Antibody Fv variants against a Campylobacter DUF448 domain-containing protein

Target, the DUF448 domain-containing protein from Campylobacter: MNKNNPIRTCVLCRLKFSQSALYRYRYNGKNLEYGKGKGRSFYLCGDCLKKDEKIVKKILDRHTKGANLDVSSLKEIFLDVKC

Starting Fv, numbered sequentially along each chain: VH: QVQLVQSGAEVKKPGSSVKVSCKASGGSLSGFLIGWVRQAPGQGLEWVGSVLPNLRLVNYARKFQGRVTITADKSSNIAYMELTSLRFEDTAVYYCARKNRRYSSSSEEKKRSGRWVWGQGTTVTVSS VL: QSALTQPPSASGSPGQSVTISCTGTYNDVIDYGSVSWYQQHAGKVPKLMIFEVSKRQSGVPDRFSGSKSGNTASLTVSGLQAEDEADYYCSSILKNFISEVFGGGTKLTVL

Co-folded model of the target and the binder:
């Protein structure tokens, strides 16, 4: 149902998608949290999560106040087709 | 082979907190999905939450949101689940599990990771 | 309610085949999920039988098989033996790769 599926913007590519088509994250100052919860959400589409690790890390660092997360495991999980 | 050893049984009063540990040996928690699942007496399996330690990325089941904190300490190779404001219905066996990723790019990691591994369980009893 | 629905019970005679279904209550739960099956005997810890829909865990006999079609996953136990009497749970790790959902379980009785 579209009532509970608002349009959101991917923070990397700036394209608009339904919320259900995006990966939803929040940063609580210590951890990334997935999904609905306390704090401001930011959203990434699947294509942007598959981009070069430097690009993905840069956007995550911006939205985690420079937490310097290791993004390599995220990219391995999302690779449905071997590069 | 990797083994997950959990902390011992706990008896707690309502309103208190419990912190269950899950130590890995023979393999790393880093780079894997570490999940917490519970089973109340006579009930089915229920997902509590999970962490990807490298990303410090967590997700909690909606019913536990605000009461649960899941962490992993890479240096000690221990994951933790802390549940606060305990209720009688939180009485359950709590399991940790390390799950293989969908794909692995490393032949050494593939060799070491083997299969999905569960800890032995930790009984938490909430009693007045 | 669980996002995965299983029949509460199933039964068969020794040597027969039994199929346990696991249906998502919405489209993404099974179709895009990483499905697993667990066996649990009374008083024991759960044992992983099947992961990634159809892959058997080491030490699991080949008479256990998994499959999926659309938003329904299936566990088939062929050549049913008395030791197969147990509770069976399906689970799915969702496309966000971190959330997991469990079915309510199916009690399998060997007649």

All structures and binding effects described here are predicted by computation, and none is measured in a laboratory.

Variant 1. With heavy R56F, the binder is predicted to grip the target far worse. In the parent, the best design so far, this CDR-H2 arginine rests against target L69 and forms a backbone hydrogen bond with target L32. The variant has no reliable pose, so its contacts are unknown. A rigid ring may fit poorly where a flexible, polar-tipped side chain lies. The starting design remains the parent.

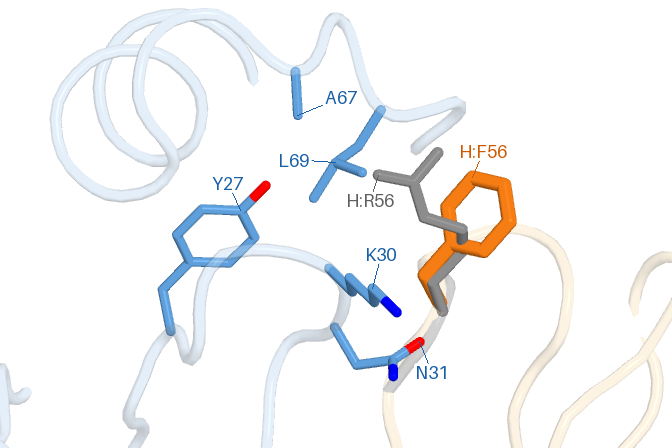
Heavy R56F, with the old side chain in gray, the new one in orange, and target Y27, K30, N31, A67 and L69 in blue. Each close-up shows one of several predicted models, with close polar atoms joined by dashes; the text goes by what most predictions agree on, which may be fewer bonds.

Variant 2. For heavy N54H with heavy L55T, predicted binding is weaker than the parent's. In CDR-H2, heavy N54 lies against target D70, their backbones hydrogen-bonded, while heavy L55 contacts target V71 and L74. The new complex is too uncertain to read. Threonine offers less nonpolar surface than leucine and histidine is bulkier than asparagine, so either could be responsible. Neither is kept.

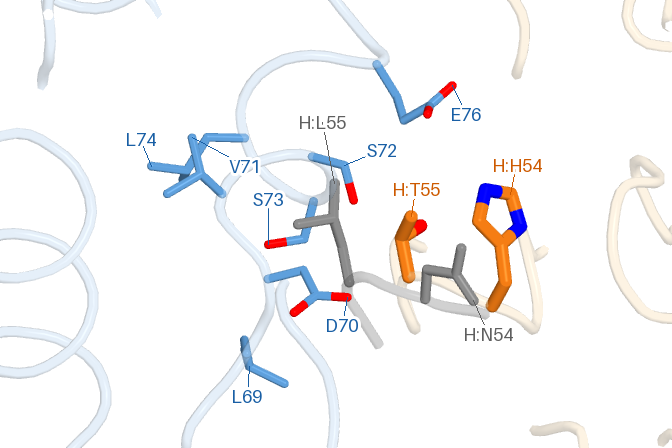
Heavy N54H and L55T with target D70, V71, S73 and L74.

Variant 3. Light F97I appears to leave predicted binding essentially unchanged. The CDR-L3 phenylalanine sits against target I77 and F78, whereas isoleucine only grazes target Y34. Giving up that packing at no evident cost suggests the ring itself is dispensable. The parent stays.

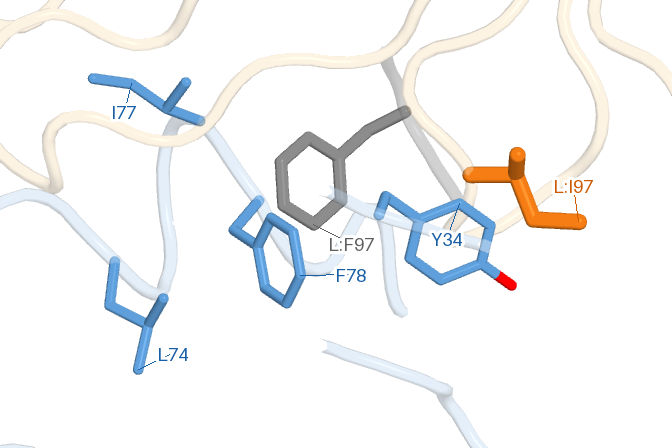
Light F97I with target Y34, L74, I77 and F78.

Variant 4. With heavy L57S, the modelled grip on the target is much poorer. This CDR-H2 leucine nestles among target Y25, L32, E33 and Y34, mostly strand residues. No dependable pose emerges for serine, which is probably too small and polar to cover that largely hydrophobic surface. Leucine stays.

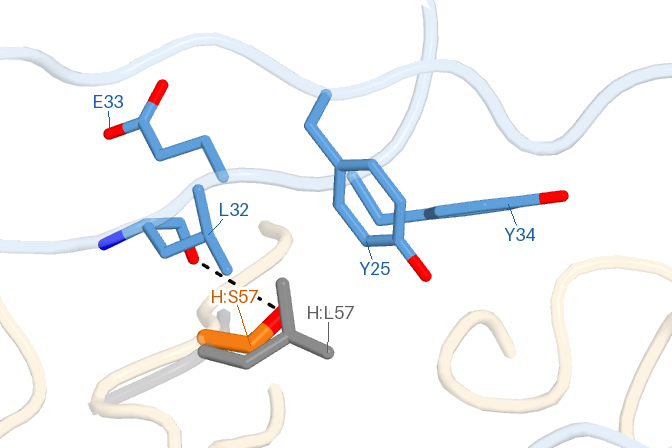
Heavy L57S with target Y25, L32, E33 and Y34.

Variant 5. Here the replacement is heavy R101P, and computed binding is on par with the parent's. The CDR-H3 arginine forms a salt bridge with target E76, while proline merely brushes target I77. Elsewhere, light Y32 gains a contact with target K82. Either the salt bridge contributes little or the new contact offsets its loss. Proline is not carried forward.

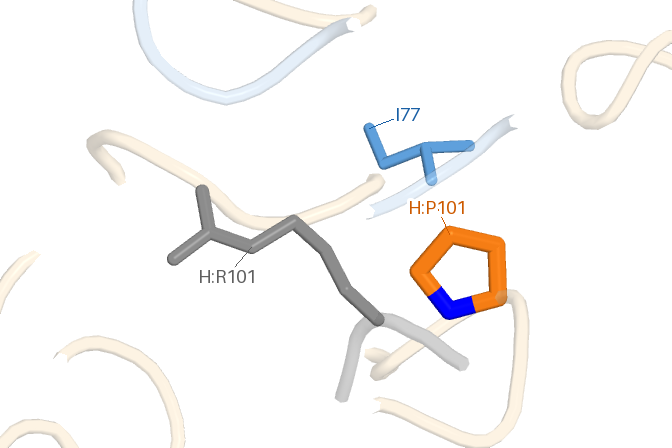
Heavy R101P with target I77, the old binder overlaid on the new pose.

Variant 6. Heavy L55F with heavy L57V appears to impair predicted binding severely. In the parent, heavy L55 meets target V71 and L74, and heavy L57 covers the strand surface around target L32 and Y34. The variant cannot be placed with confidence. Both new side chains are hydrophobic, which suggests that shape matters too, though the fault could lie with the larger ring, the shorter valine or both. The pair is dropped.

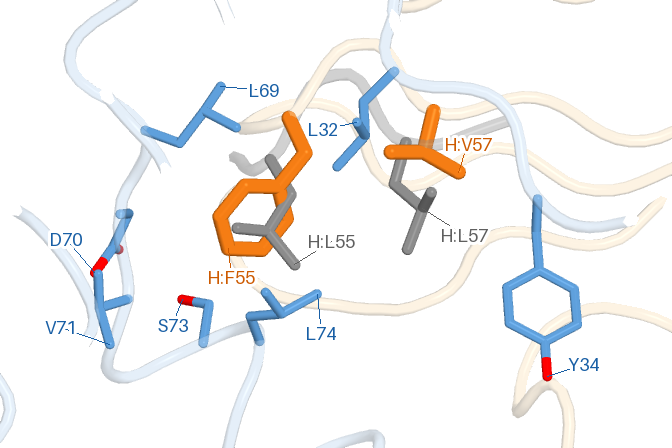
Heavy L55F and L57V with target L32, Y34, V71 and L74.

Variant 7. With heavy L55F and heavy R56Y, the binder is expected to hold the target far less well. The parent's contacts here are with target V71 and L74 through heavy L55, and target L32 and L69 through heavy R56. No trustworthy pose shows what becomes of them. Adjacent rings may crowd this part of CDR-H2, but their effects cannot be separated. The parent is unchanged.

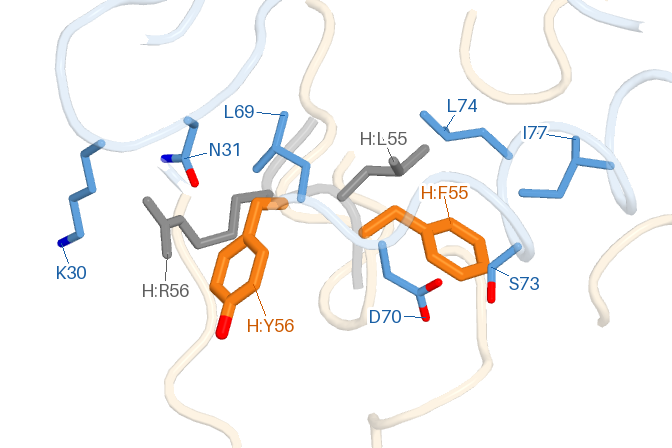
Heavy L55F and R56Y with target K30, N31, L69 and L74.

Variant 8. This variant combines heavy L57N with light K95R, and its predicted binding is much weaker than the parent's. Heavy L57 packs closely against the target strands, whereas light K95 in CDR-L3 only skims target S20, Y23 and F78. The new arrangement is unresolved. A polar amide on the hydrophobic patch seems the likelier cause, given the serine result, but light K95R is not tested alone. Both are discarded.

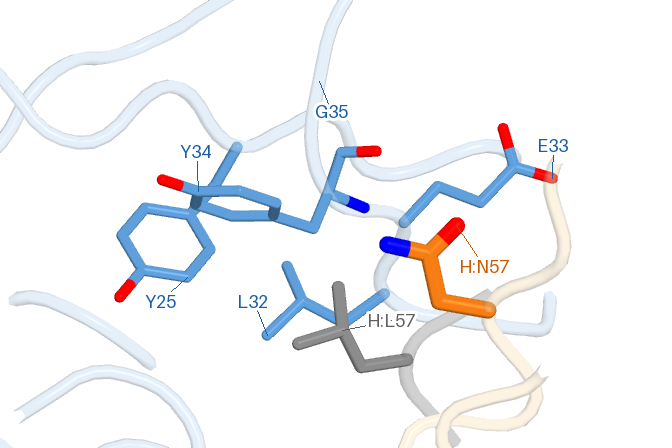
Heavy L57N with target Y25, L32, E33 and Y34.

Variant 9. Heavy V58L with heavy N59E appears to weaken modelled binding sharply. In CDR-H2, heavy V58 touches target N31 and E33 and makes backbone hydrogen bonds with target L32 and Y34, while heavy N59 rests on target Y34. The variant gives no credible pose. Leucine favors an extended backbone less than valine does, and glutamate could bring negative charge near target E33. Either might disturb the pairing, and neither is retained.

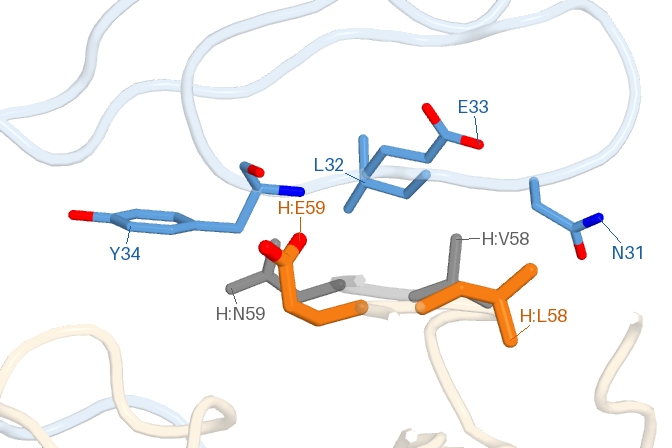
Heavy V58L and N59E with target N31, L32, E33 and Y34.

Variant 10. With heavy R56W, the predicted grip is far worse. Arginine's contacts with target L32 and L69 give way to a pose too uncertain to interpret. Together with phenylalanine, this points to a site poorly suited to aromatic bulk. Arginine stays.

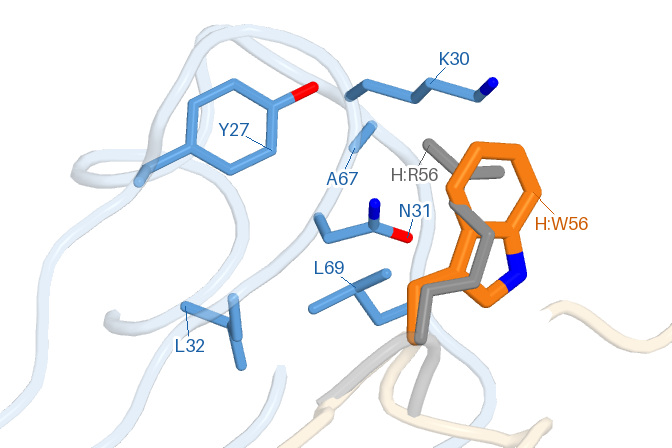
Heavy R56W with target Y27, K30, N31, L32 and L69.

Variant 11. The replacement assessed is heavy L52V, and predicted binding is stronger than the parent's. This CDR-H2 leucine scarcely reaches target I77, yet the smaller valine packs against it. Heavy R101 also settles against target E76, while heavy Y103 loses its packing with target D80. The compact side chain may let the target helix sit closer. This variant becomes the parent.

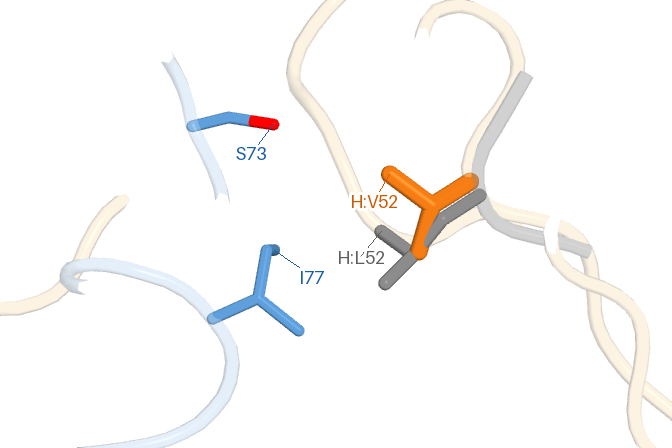
Heavy L52V with target S73 and I77.

Variant 12. Heavy G31W appears to reduce computed binding greatly. The CDR-H1 glycine makes glancing contact with target S73 and I77, and tryptophan yields no reliable pose. There is probably too little room beside the helix for so large a side chain. The replacement is dropped.

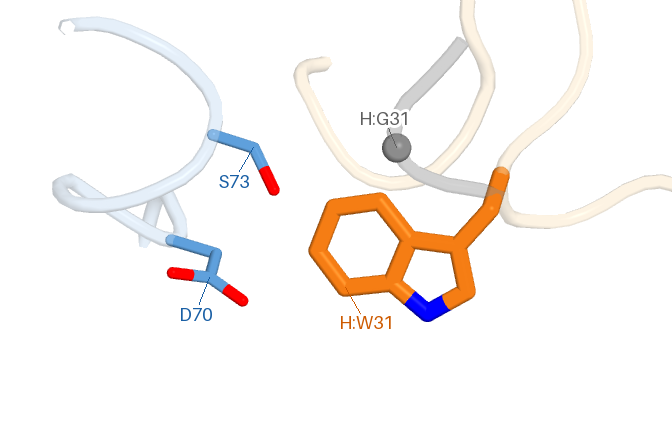
Heavy G31W with target D70 and S73.

Variant 13. With heavy R56F and heavy R101K, the binder is predicted to grip much more weakly. In the parent, heavy R56 contacts target L32 and L69, and heavy R101 both packs and pairs charges with target E76. The new contacts cannot be established. Heavy R56F alone was enough for a large predicted loss earlier, so this says little about lysine. Neither is kept.

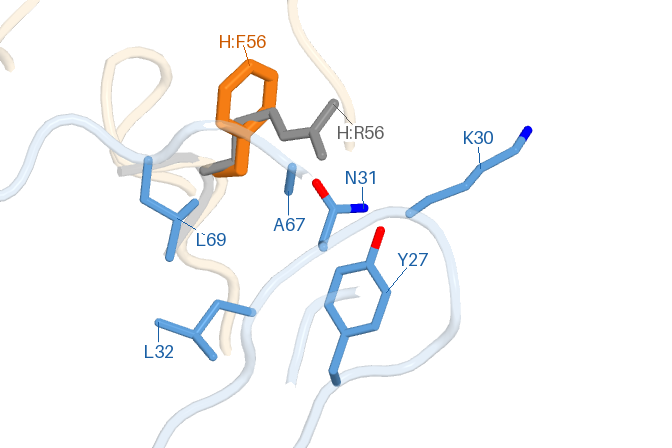
Heavy R56F with target Y27, K30, N31, L32 and L69.

Variant 14. For light K95F with light N96V, modelled binding falls far below the parent's. Light K95 now hydrogen-bonds to the backbone of target S20, and light N96 lies against target Y34. The variant's pose is uncertain. Phenylalanine cannot supply that hydrogen bond, and branched valine may strain CDR-L3, but neither effect is isolated. The parent stands.

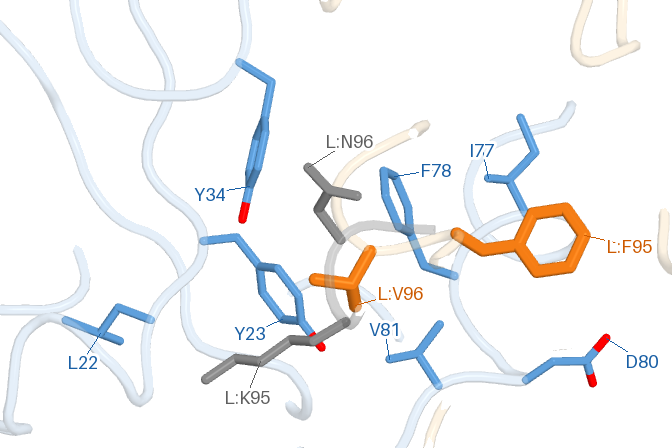
Light K95F and N96V with target Y23, Y34 and F78.

Variant 15. Heavy R56V with light N96M appears to impair predicted binding. Heavy V56 keeps the backbone hydrogen bond with target L32 but contacts target N31 instead of L69, and heavy V58 loses its own contact with target N31. Light M96 lies against target F78 instead of Y34. Backbone pairing thus seems insufficient when the side chains shift, though either replacement could account for the loss. Both are set aside.

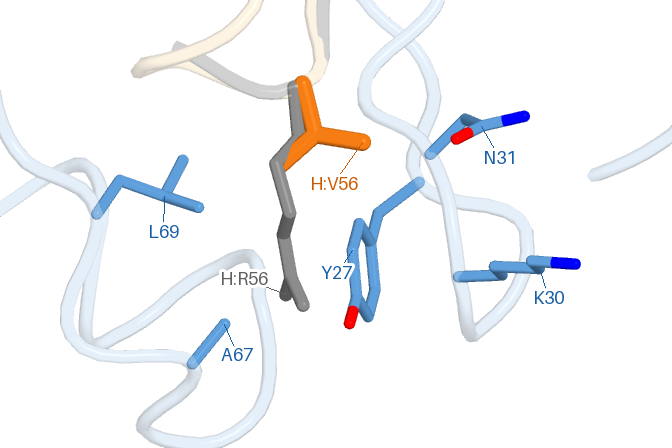
Heavy R56V with target Y27, K30, N31, A67 and L69.

Variant 16. With light S34Y, the binder is predicted to grip the target better. The CDR-L1 serine has no lasting target contact, while tyrosine hydrogen-bonds to target D80. Heavy Y103 also gains packing with target K75. The longer side chain probably helps by carrying a hydroxyl within reach of the acidic residue. This is the new parent.

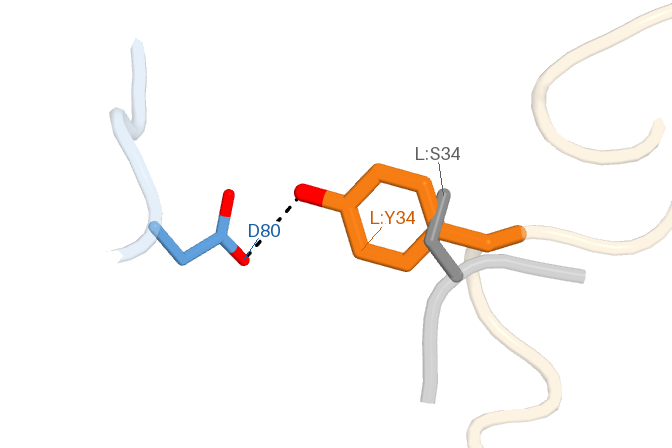
Light S34Y with target D80.

Variant 17. Heavy R101K is paired here with light F97G, and computed binding is weaker than the parent's. Heavy K101 trades arginine's packing and salt bridge with target E76 for a hydrogen bond to the backbone of target I77. Light G97 loses the ring's contacts with target Y23 and F78 and only brushes target I77. Heavy R102 leaves its salt bridge with target D80 to rest on target E76, and heavy Y103 leaves target K75. Gains include a backbone hydrogen bond from heavy V58 to target Y34 and light V53 meeting target C83. Since heavy P101 and light I97 were each tolerated, the loss may reflect the wider rearrangement or glycine's lack of a side chain. The parent is retained.

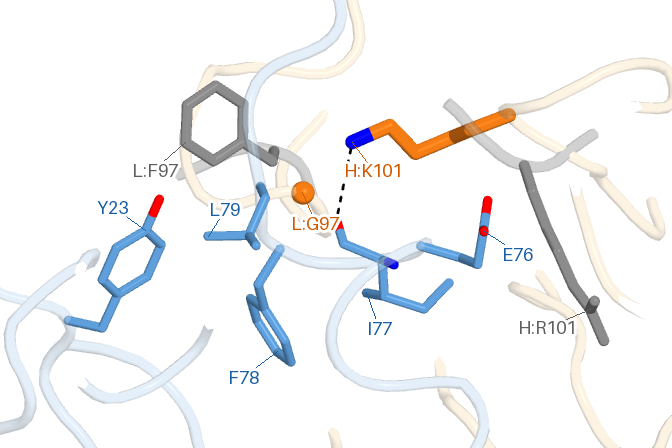
Heavy R101K and light F97G with target Y23, E76, I77 and F78.

Variant 18. Heavy G31S with light G33K appears to improve predicted binding. Heavy S31 only grazes target S73, much as glycine did. In CDR-L1, light G33 has no persistent contact, but lysine forms a salt bridge with target D80. Heavy R102 gains a hydrogen bond to the backbone of target L79, and heavy L55 moves from target V71 to S73. Heavy N54 exchanges hydrogen bonds with target S73 and the D70 backbone for one with the D70 side chain. The new salt bridge is a plausible cause, although the replacements are not tested separately. Both are carried forward.

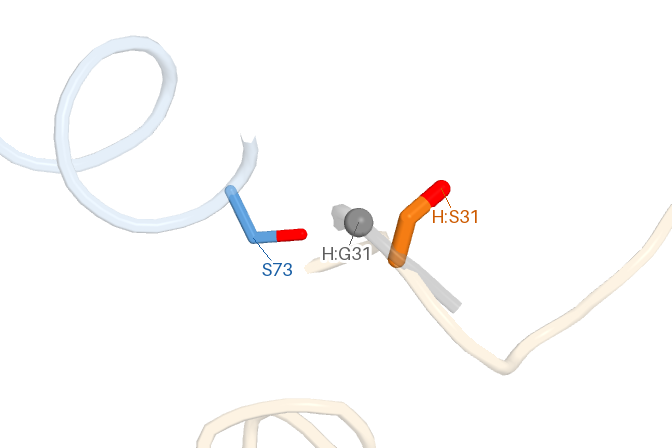
Heavy G31S with target S73.

The best design carries heavy G31S and L52V with light G33K and S34Y. Its modelled interface is confident, and it is predicted to bind far better than the starting Fv.

Final sequence: VH: QVQLVQSGAEVKKPGSSVKVSCKASGGSLSSFLIGWVRQAPGQGLEWVGSVVPNLRLVNYARKFQGRVTITADKSSNIAYMELTSLRFEDTAVYYCARKNRRYSSSSEEKKRSGRWVWGQGTTVTVSS VL: QSALTQPPSASGSPGQSVTISCTGTYNDVIDYKYVSWYQQHAGKVPKLMIFEVSKRQSGVPDRFSGSKSGNTASLTVSGLQAEDEADYYCSSILKNFISEVFGGGTKLTVL

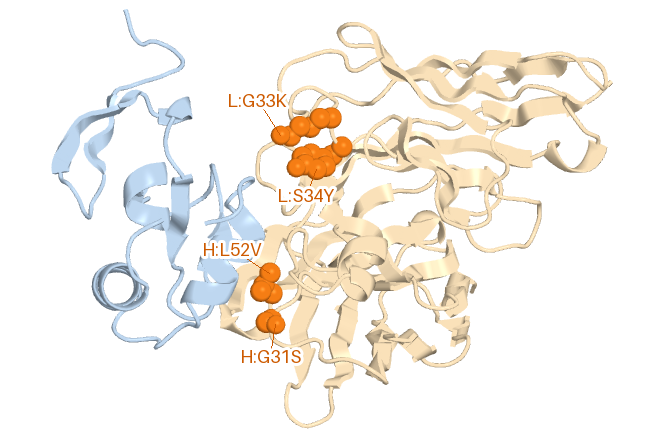
The whole final complex, with the target in pale blue, the binder in pale orange and side chains that differ from the start as orange spheres.

Against this target, the predictions favor an interface anchored by CDR-H2. Heavy R56 and V58 pair their backbones with target L32, and the arginine also hydrogen-bonds to target Y27. Heavy L57 supplies hydrophobic packing against target L32, E33 and F78, with heavy N54 and L55 meeting target D70, S73 and L74. Beside the target helix, compact side chains are favored: valine at heavy 52 against target I77, and glycine or serine at heavy 31.

Target D80 is best served by a long hydrogen-bond donor and a positive charge, here light Y34 and K33. Heavy R102 and Y103 bind the target backbone between E76 and V81, while light N96 and I98 cover target Y34. Heavy 101 and light 97 each tolerate a replacement on their own.

The predictions argue against aromatic residues at heavy 56, small or polar ones at heavy 57, and tryptophan at heavy 31. Changes at heavy 54, 55, 58 and 59 and light 95 and 96 also fare poorly, but appear only in pairs, so the case for preserving each of those residues is less certain.